# Editing a minibinder against a BolA family regulator

The site on this target, a BolA family transcriptional regulator from unclassified Alphaproteobacteria, posed a problem of mixed chemistry. Positively charged side chains lay close to small hydrophobic and aromatic ones, spread over helices, strands and loops. A binder had to cover the nonpolar patches without burying nearby charges and polar groups unpaired.

Target sequence: MSLRERIISILTKELTPIYINVVDFSEKHRGHAGYGEKGESHFDVVVVSDRFSGKSRVERQKLVYGFLAEEMKTQIHALTLKTLTVEEADKRQLFQ

Starting binder, 86 residues: DKKKKYKEVLKILKIFKKKLKKGKGKTKKKVEIIIKKLIKEFEDDDDIKFILYKLLIAVENGKDPKFIIDAFENMIEILEEEIEKQ

This is the structural model for those sequences.
Amino acid sequence: MSLRERIISILTKELTPIYINVVDFSEKHRGHAGYGEKGESHFDVVVVSDRFSGKSRVERQKLVYGFLAEEMKTQIHALTLKTLTVEEADKRQLFQ
Amino acid sequence: DKKKKYKEVLKILKIFKKKLKKGKGKTKKKVEIIIKKLIKEFEDDDDIKFILYKLLIAVENGKDPKFIIDAFENMIEILEEEIEKQ
């Protein structure tokens, strides 16, 4: 199971999101050139869940980082997060 | 209070983002030093410390300047949204 798939699995289990998108920037845009792929493990995560209702933006960040604590210690080098309720995602036209 | 603290931190982070975009060799180290000082100044505010620790990690570990700038943009957006909701 890839790290991307594990992130999706953990967040789906914990947040029951109506939308989740995880992009792994460390691998997607390199052709194999015969030298190491030792870039940063950088993930961009957008997760939409009503489990964020009543929580500040910082509280949501803390919650998600807590769910991924083990992965952040060893495998995830960098993480950027958008953590939205359904109402907030609608206002931003994320679903278009 | 908390809104005042968020506005103060927001101003500083915007300055750091601008300086990091101009990207002189010692800018990253100077930003790191000031973030550590801010963490001590705001040690009684867990939310501000969380933001500052995440940015410190990005500055210390980031090899790509774009990643560091993106991390600052993310935290700036979080602070702006928190300020508007208060």

All structures and binding outcomes reported here were computed, not measured. Each candidate was made by editing the best design so far, the incumbent, and was compared with it. Edits always refer to binder residues.

## G62N

Predicted affinity after G62N stood above that of the starting design. The loop glycine had made no lasting contact, whereas asparagine formed hydrogen bonds to target H42 and the backbone of target H77. Its amide probably anchored the loop, outweighing the lost contact between binder F67 and target A78. This candidate became the incumbent.

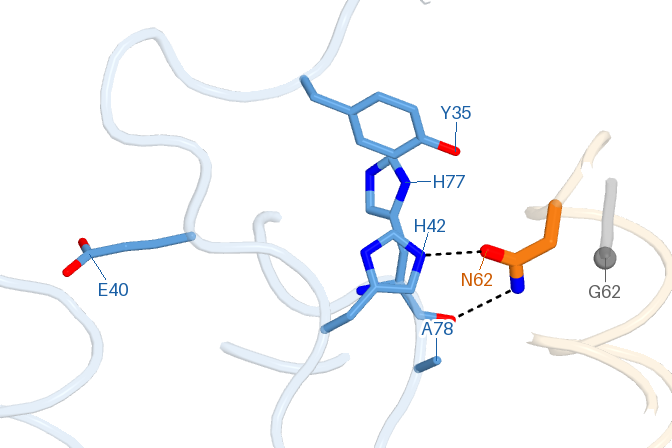
G62N near target H42 and H77, with the old side chain in gray, the new one in orange and target residues in blue. Only one of the repeated predictions is pictured each time, with dashes for its possible hydrogen bonds; the description keeps to bonds found in a majority of the models.

## K54T/D70A

For the K54T/D70A candidate, predicted affinity rose. In helix 3, threonine kept the contact that lysine had made with target Y65. In helix 4, D70 had grazed target F25 and T80, and alanine grazed only T80. No new contact explained the gain. Removing charges from the interface margin may have made them less costly to shield from water, but the edits could not be separated. Both were carried forward.

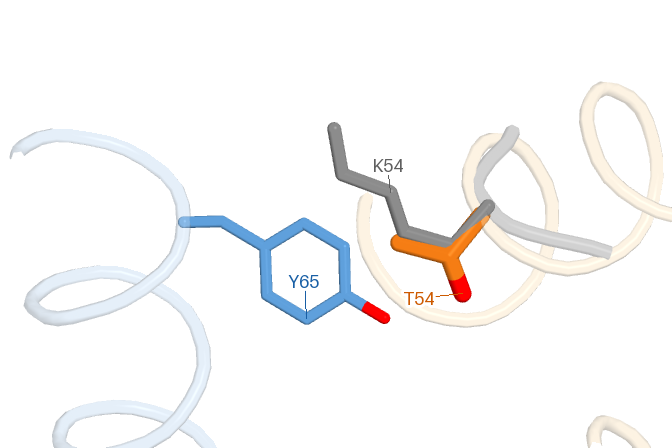
K54T beside target Y65.

## D47F/E82W

Predicted binding after D47F/E82W was greatly reduced, and the candidate could not be placed reliably on the target. D47 in helix 3 had rested against target V58 and formed a salt bridge with target K62. E82 in helix 4 had met target S56 and R57, hydrogen bonding to the R57 backbone. Bulky aromatics in place of these acids plausibly cost both polar pairing and fit, although either edit could have been responsible. Neither was kept.

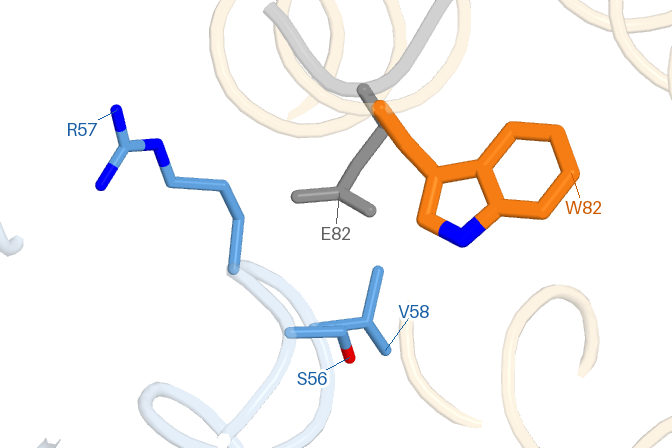
E82W near target S56, R57 and V58, with the variant laid onto the earlier design's pose.

## E77L/E82R

With E77L/E82R, the binder was predicted to hold the target far more loosely, and again no dependable binding arrangement emerged. E77 in helix 4 had formed salt bridges with target K82 and R92, which leucine cannot do. Arginine replaced the E82 carboxylate with a positive charge next to target R57. The pair probably spoiled the charge match with this basic surface, and the incumbent remained.

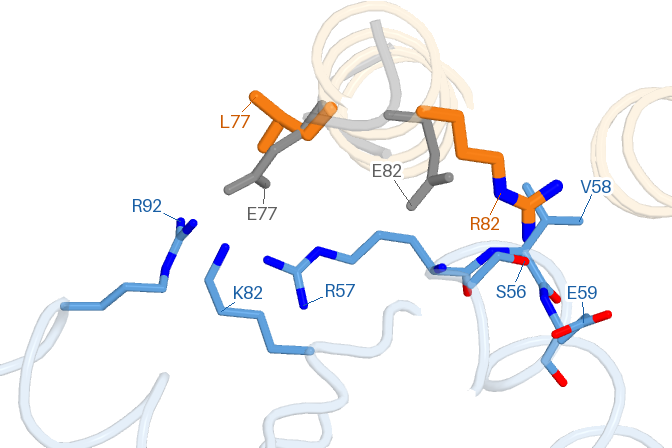
E77L and E82R with target R57, K82 and R92, the variant laid onto the earlier design's pose.

## N74Y

Predicted affinity after N74Y stood far below that of the incumbent. N74 in helix 4 had lain against T80 on a target strand, and the tyrosine candidate gave no trustworthy complex. The likeliest reading was that the position lacked room for a large ring. Asparagine was retained.

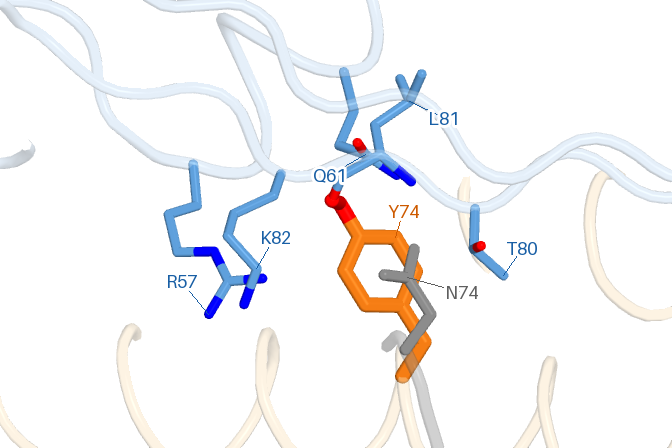
N74Y near target Q61, T80 and L81.

## F50L

For the F50L candidate, predicted affinity fell sharply. Leucine in helix 3 met the same target residues as phenylalanine: Q61, K62 and Y65. Elsewhere, binder K66 gained contact with target H29, and binder E82 lost contact with target S56. These shifts did not account for so large a drop. The broad, flat ring may have covered the target helix more fully than a branched chain could. F50 stayed.

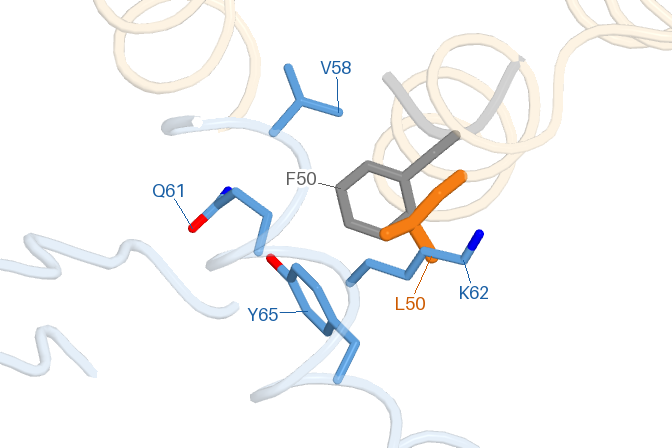
F50L against target Q61, K62 and Y65.

## I78A

Predicted binding after I78A was reduced. Isoleucine in helix 4 had nestled against target R57, V58 and Q61, while alanine reached only R57. A lone methyl group probably left this part of the interface underfilled, and the edit was dropped.

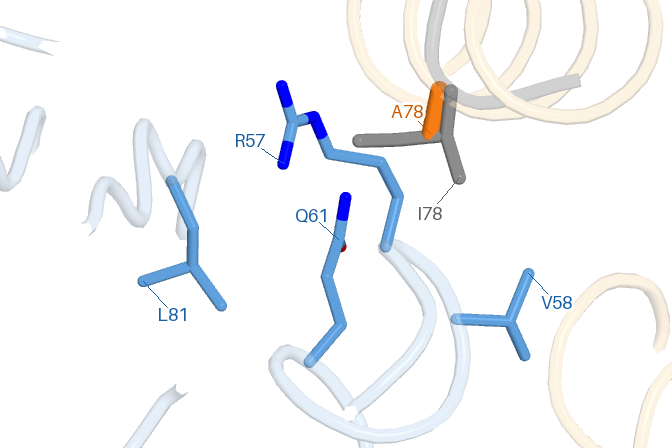
I78A facing target R57, V58 and Q61.

## N61R/I78V

Once N61R/I78V was introduced, the binder was predicted to bind more tightly. N61 in helix 3 had only brushed target H77. Arginine lay against that histidine and hydrogen bonded to the backbone of target M72, K73 and I76, where a helix gave way to a loop. Such exposed carbonyls suit a long side chain with several hydrogen bond donors.

Valine at position 78 preserved the contacts with target R57, V58 and Q61, and binder N74 gained a hydrogen bond to target Q61. The arginine network was an attractive explanation, but neither edit was tested alone. Both entered the incumbent.

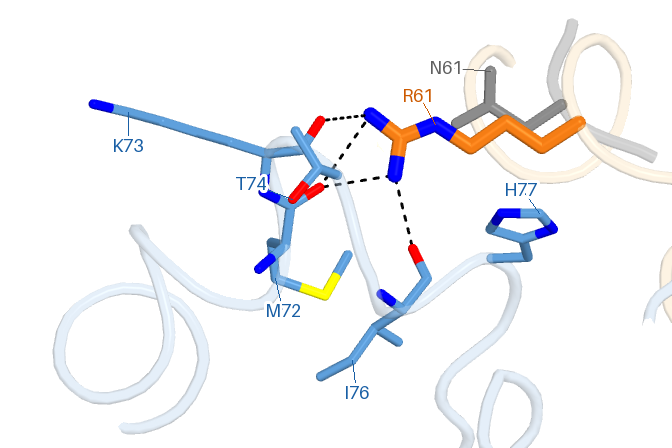
N61R near target M72, K73, I76 and H77.

## F67N

Predicted affinity after F67N stood below that of the incumbent. F67 in helix 4 had sat against target F25 and H42, whereas asparagine made only glancing contact with target H29, E40 and H42. The backbone of binder K63 gained a hydrogen bond to target E40, but binder N62 lost its bond to target H42. In this background, the new polar contact apparently did not make up for the losses. The edit was not kept.

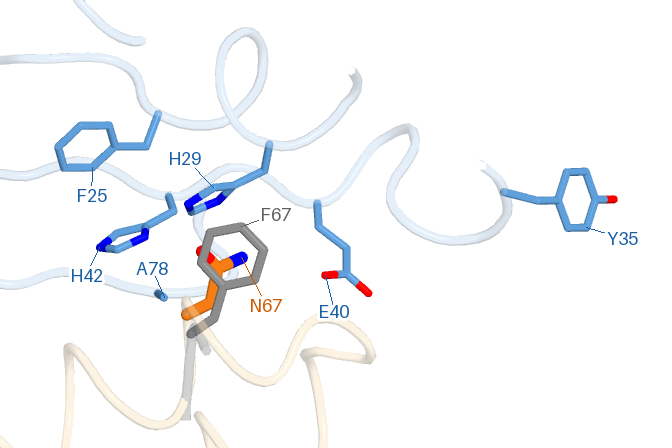
F67N near target F25, H29, E40 and H42.

## Y53E/F67T

For the Y53E/F67T candidate, predicted affinity stayed about level. Position 53 in helix 3 made no persistent target contact with either side chain. Threonine at 67 still met target H42 but no longer F25, and the bond from binder N62 to H42 again disappeared. The ring was therefore not indispensable. Threonine may have covered H42 adequately, or the added negative charge may have offset a loss. The incumbent was unchanged.

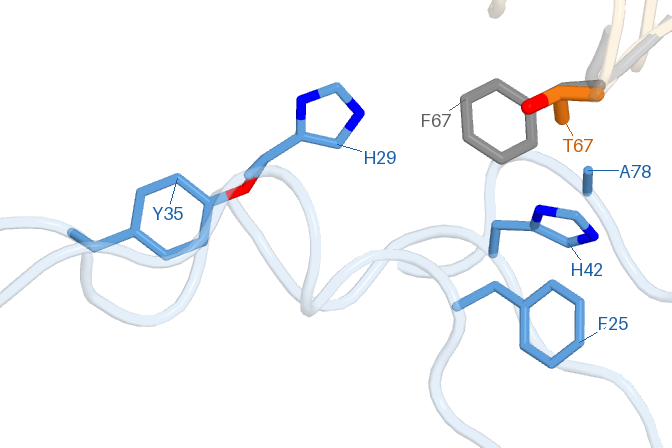
F67T near target F25 and H42.

## N62A/K85P

Predicted binding after N62A/K85P was reduced. Alanine gave up the loop's hydrogen bonds to target H42 and H77 and only skimmed target A78. Proline, near the end of helix 4, removed a positive charge that had been close to target R60 and made no stable contact itself. Binder E82 gained contact with target V58, including a backbone hydrogen bond. The decline fitted the earlier benefit of G62N, although proline may also have disturbed the helix. Both edits were discarded.

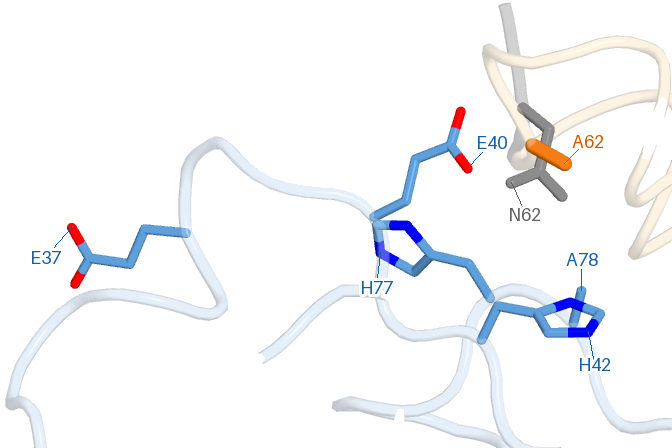
N62A near target H42, H77 and A78.

## D64E/A71F

With D64E/A71F, the binder was predicted to bind more loosely. Loop residue D64 had made no regular contact, and glutamate just reached target H32. In helix 4, A71 had lightly touched target T80, while phenylalanine pressed against target M72, H77, A78 and L79. Binder R61, however, lost its contact with H77. The ring may have crowded that arginine, though a cost from D64E could not be excluded. The incumbent remained.

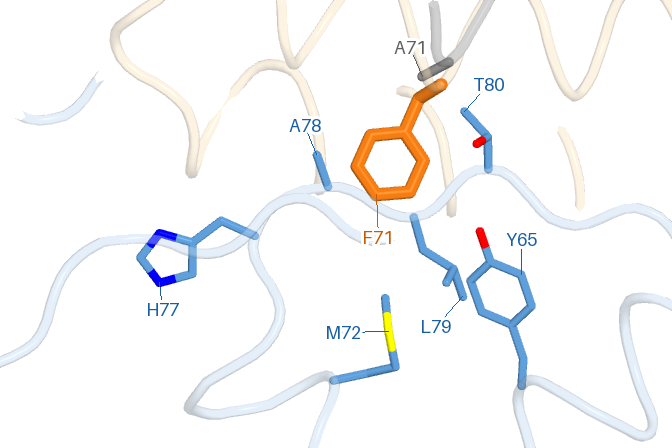
A71F among target M72, H77, A78 and L79.

## A71V

Predicted affinity after A71V stood above that of the incumbent. Where alanine had been marginally in touch with target T80, valine settled against target A78. Binder R61 kept its contact with target H77, although binder N74 lost its hydrogen bond to target Q61. A modest increase in nonpolar bulk seemed to fill the space without the crowding suspected for phenylalanine. This candidate became the incumbent.

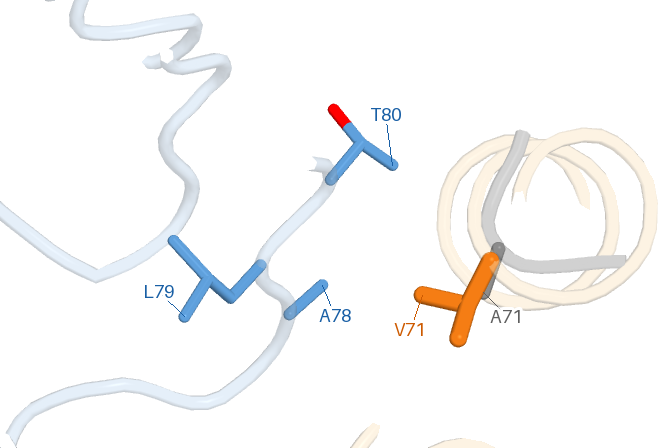
A71V beside target A78, L79 and T80.

## D64M

For the D64M candidate, predicted affinity stayed roughly level. Aspartate had no sustained contact, and methionine made only fleeting contact with target H32 and A33. This loop position was probably too peripheral to bury much hydrophobic surface. The edit was not adopted.

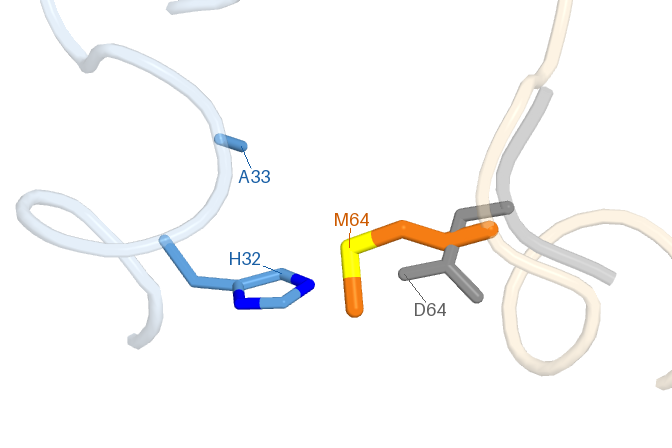
D64M near target H32 and A33.

## T27N/F67N

Predicted binding after T27N/F67N was essentially unchanged. Position 27 in helix 2 stayed out of regular contact. N67 exchanged the ring's contacts with target F25 and H42 for contact with target A78 and a hydrogen bond to the backbone of target E40. The backbones of binder K63 and D64 also bonded to E40, while binder R61 lost contact with target H77 and binder N62 lost its bond to H42.

Gains and losses appeared to balance. The contrast with F67N alone could have reflected either T27N or the valine now at position 71. The incumbent was retained.

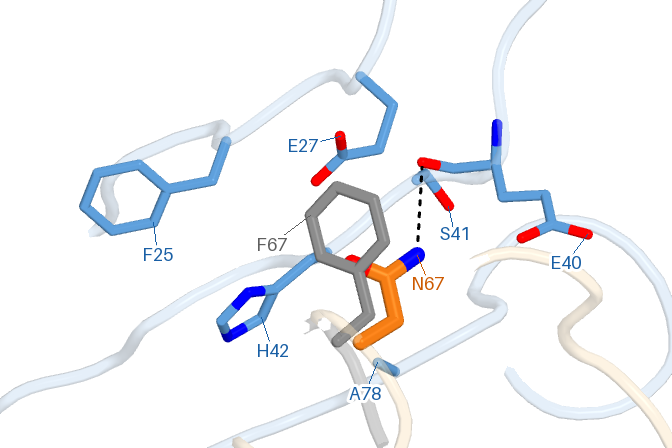
F67N near target F25, E40, H42 and A78.

## K85E

With K85E, the binder was predicted to bind about as before. Lysine at the end of helix 4 had placed a like charge near target R57, and glutamate formed a salt bridge there instead. Binder E82 also gained contact with target V58, but binder E81 lost its own salt bridge to R57. The arginine seemed merely to have changed partners, and the edit was not kept.

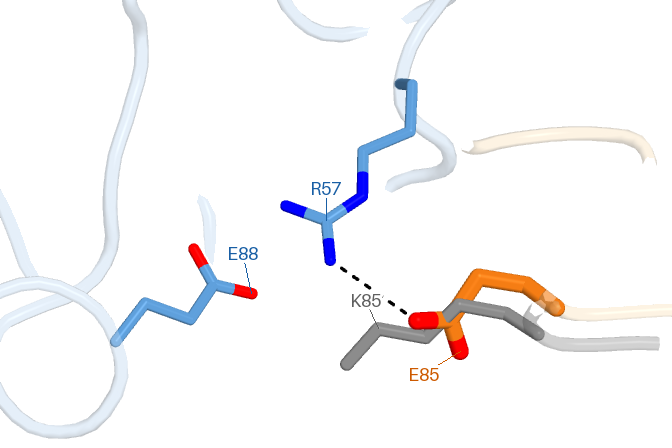
K85E near target R57 and E88.

## The final design

The best design overall was the A71V candidate, which combined K54T, N61R, G62N, D70A, A71V and I78V. It was predicted to bind far better than the starting design, and its interface was modelled with confidence.

Final sequence: DKKKKYKEVLKILKIFKKKLKKGKGKTKKKVEIIIKKLIKEFEDDDDIKFILYTLLIAVERNKDPKFIIAVFENMIEVLEEEIEKQ

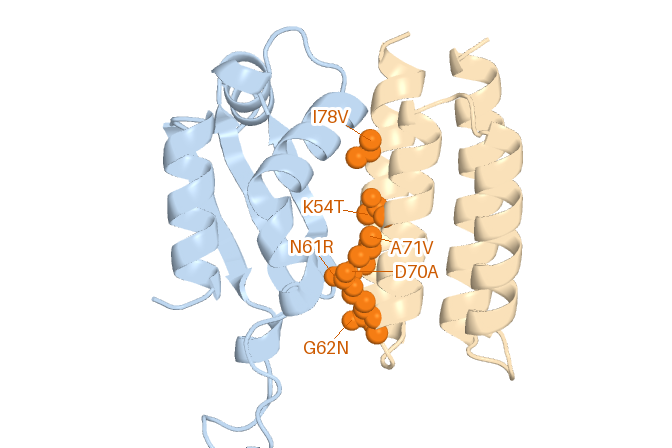
The final complex, with the target in pale blue, the binder in pale orange and side chains that differ from the start as orange spheres.

## What the target wanted from a binder

The predictions favored nonpolar side chains matched to the available space. These were an aromatic ring at binder position 50 against target Q61, K62 and Y65, valine or isoleucine at 78 against target R57, V58 and Q61, and valine at 71 against target A78. Position 74 suited a compact polar residue beside target T80. Phenylalanine at 67 was never bettered, though smaller residues matched it in some combinations.

Among polar contacts, the predictions favored asparagine at binder position 62 for target H42 and H77. Arginine at 61, bonded to the target backbone, and threonine at 54, beside target Y65, were each supported only as part of a pair of edits. Acids at binder positions 47, 77, 81 and 82 complemented target K62, K82, R92 and R57, although 81 was never edited and the others only in pairs.

The predictions argued against stripping those acids, shrinking F50, reducing position 78 to alanine, or placing a large ring at 74 and probably at 71. New contacts offered little when they were peripheral or displaced existing ones.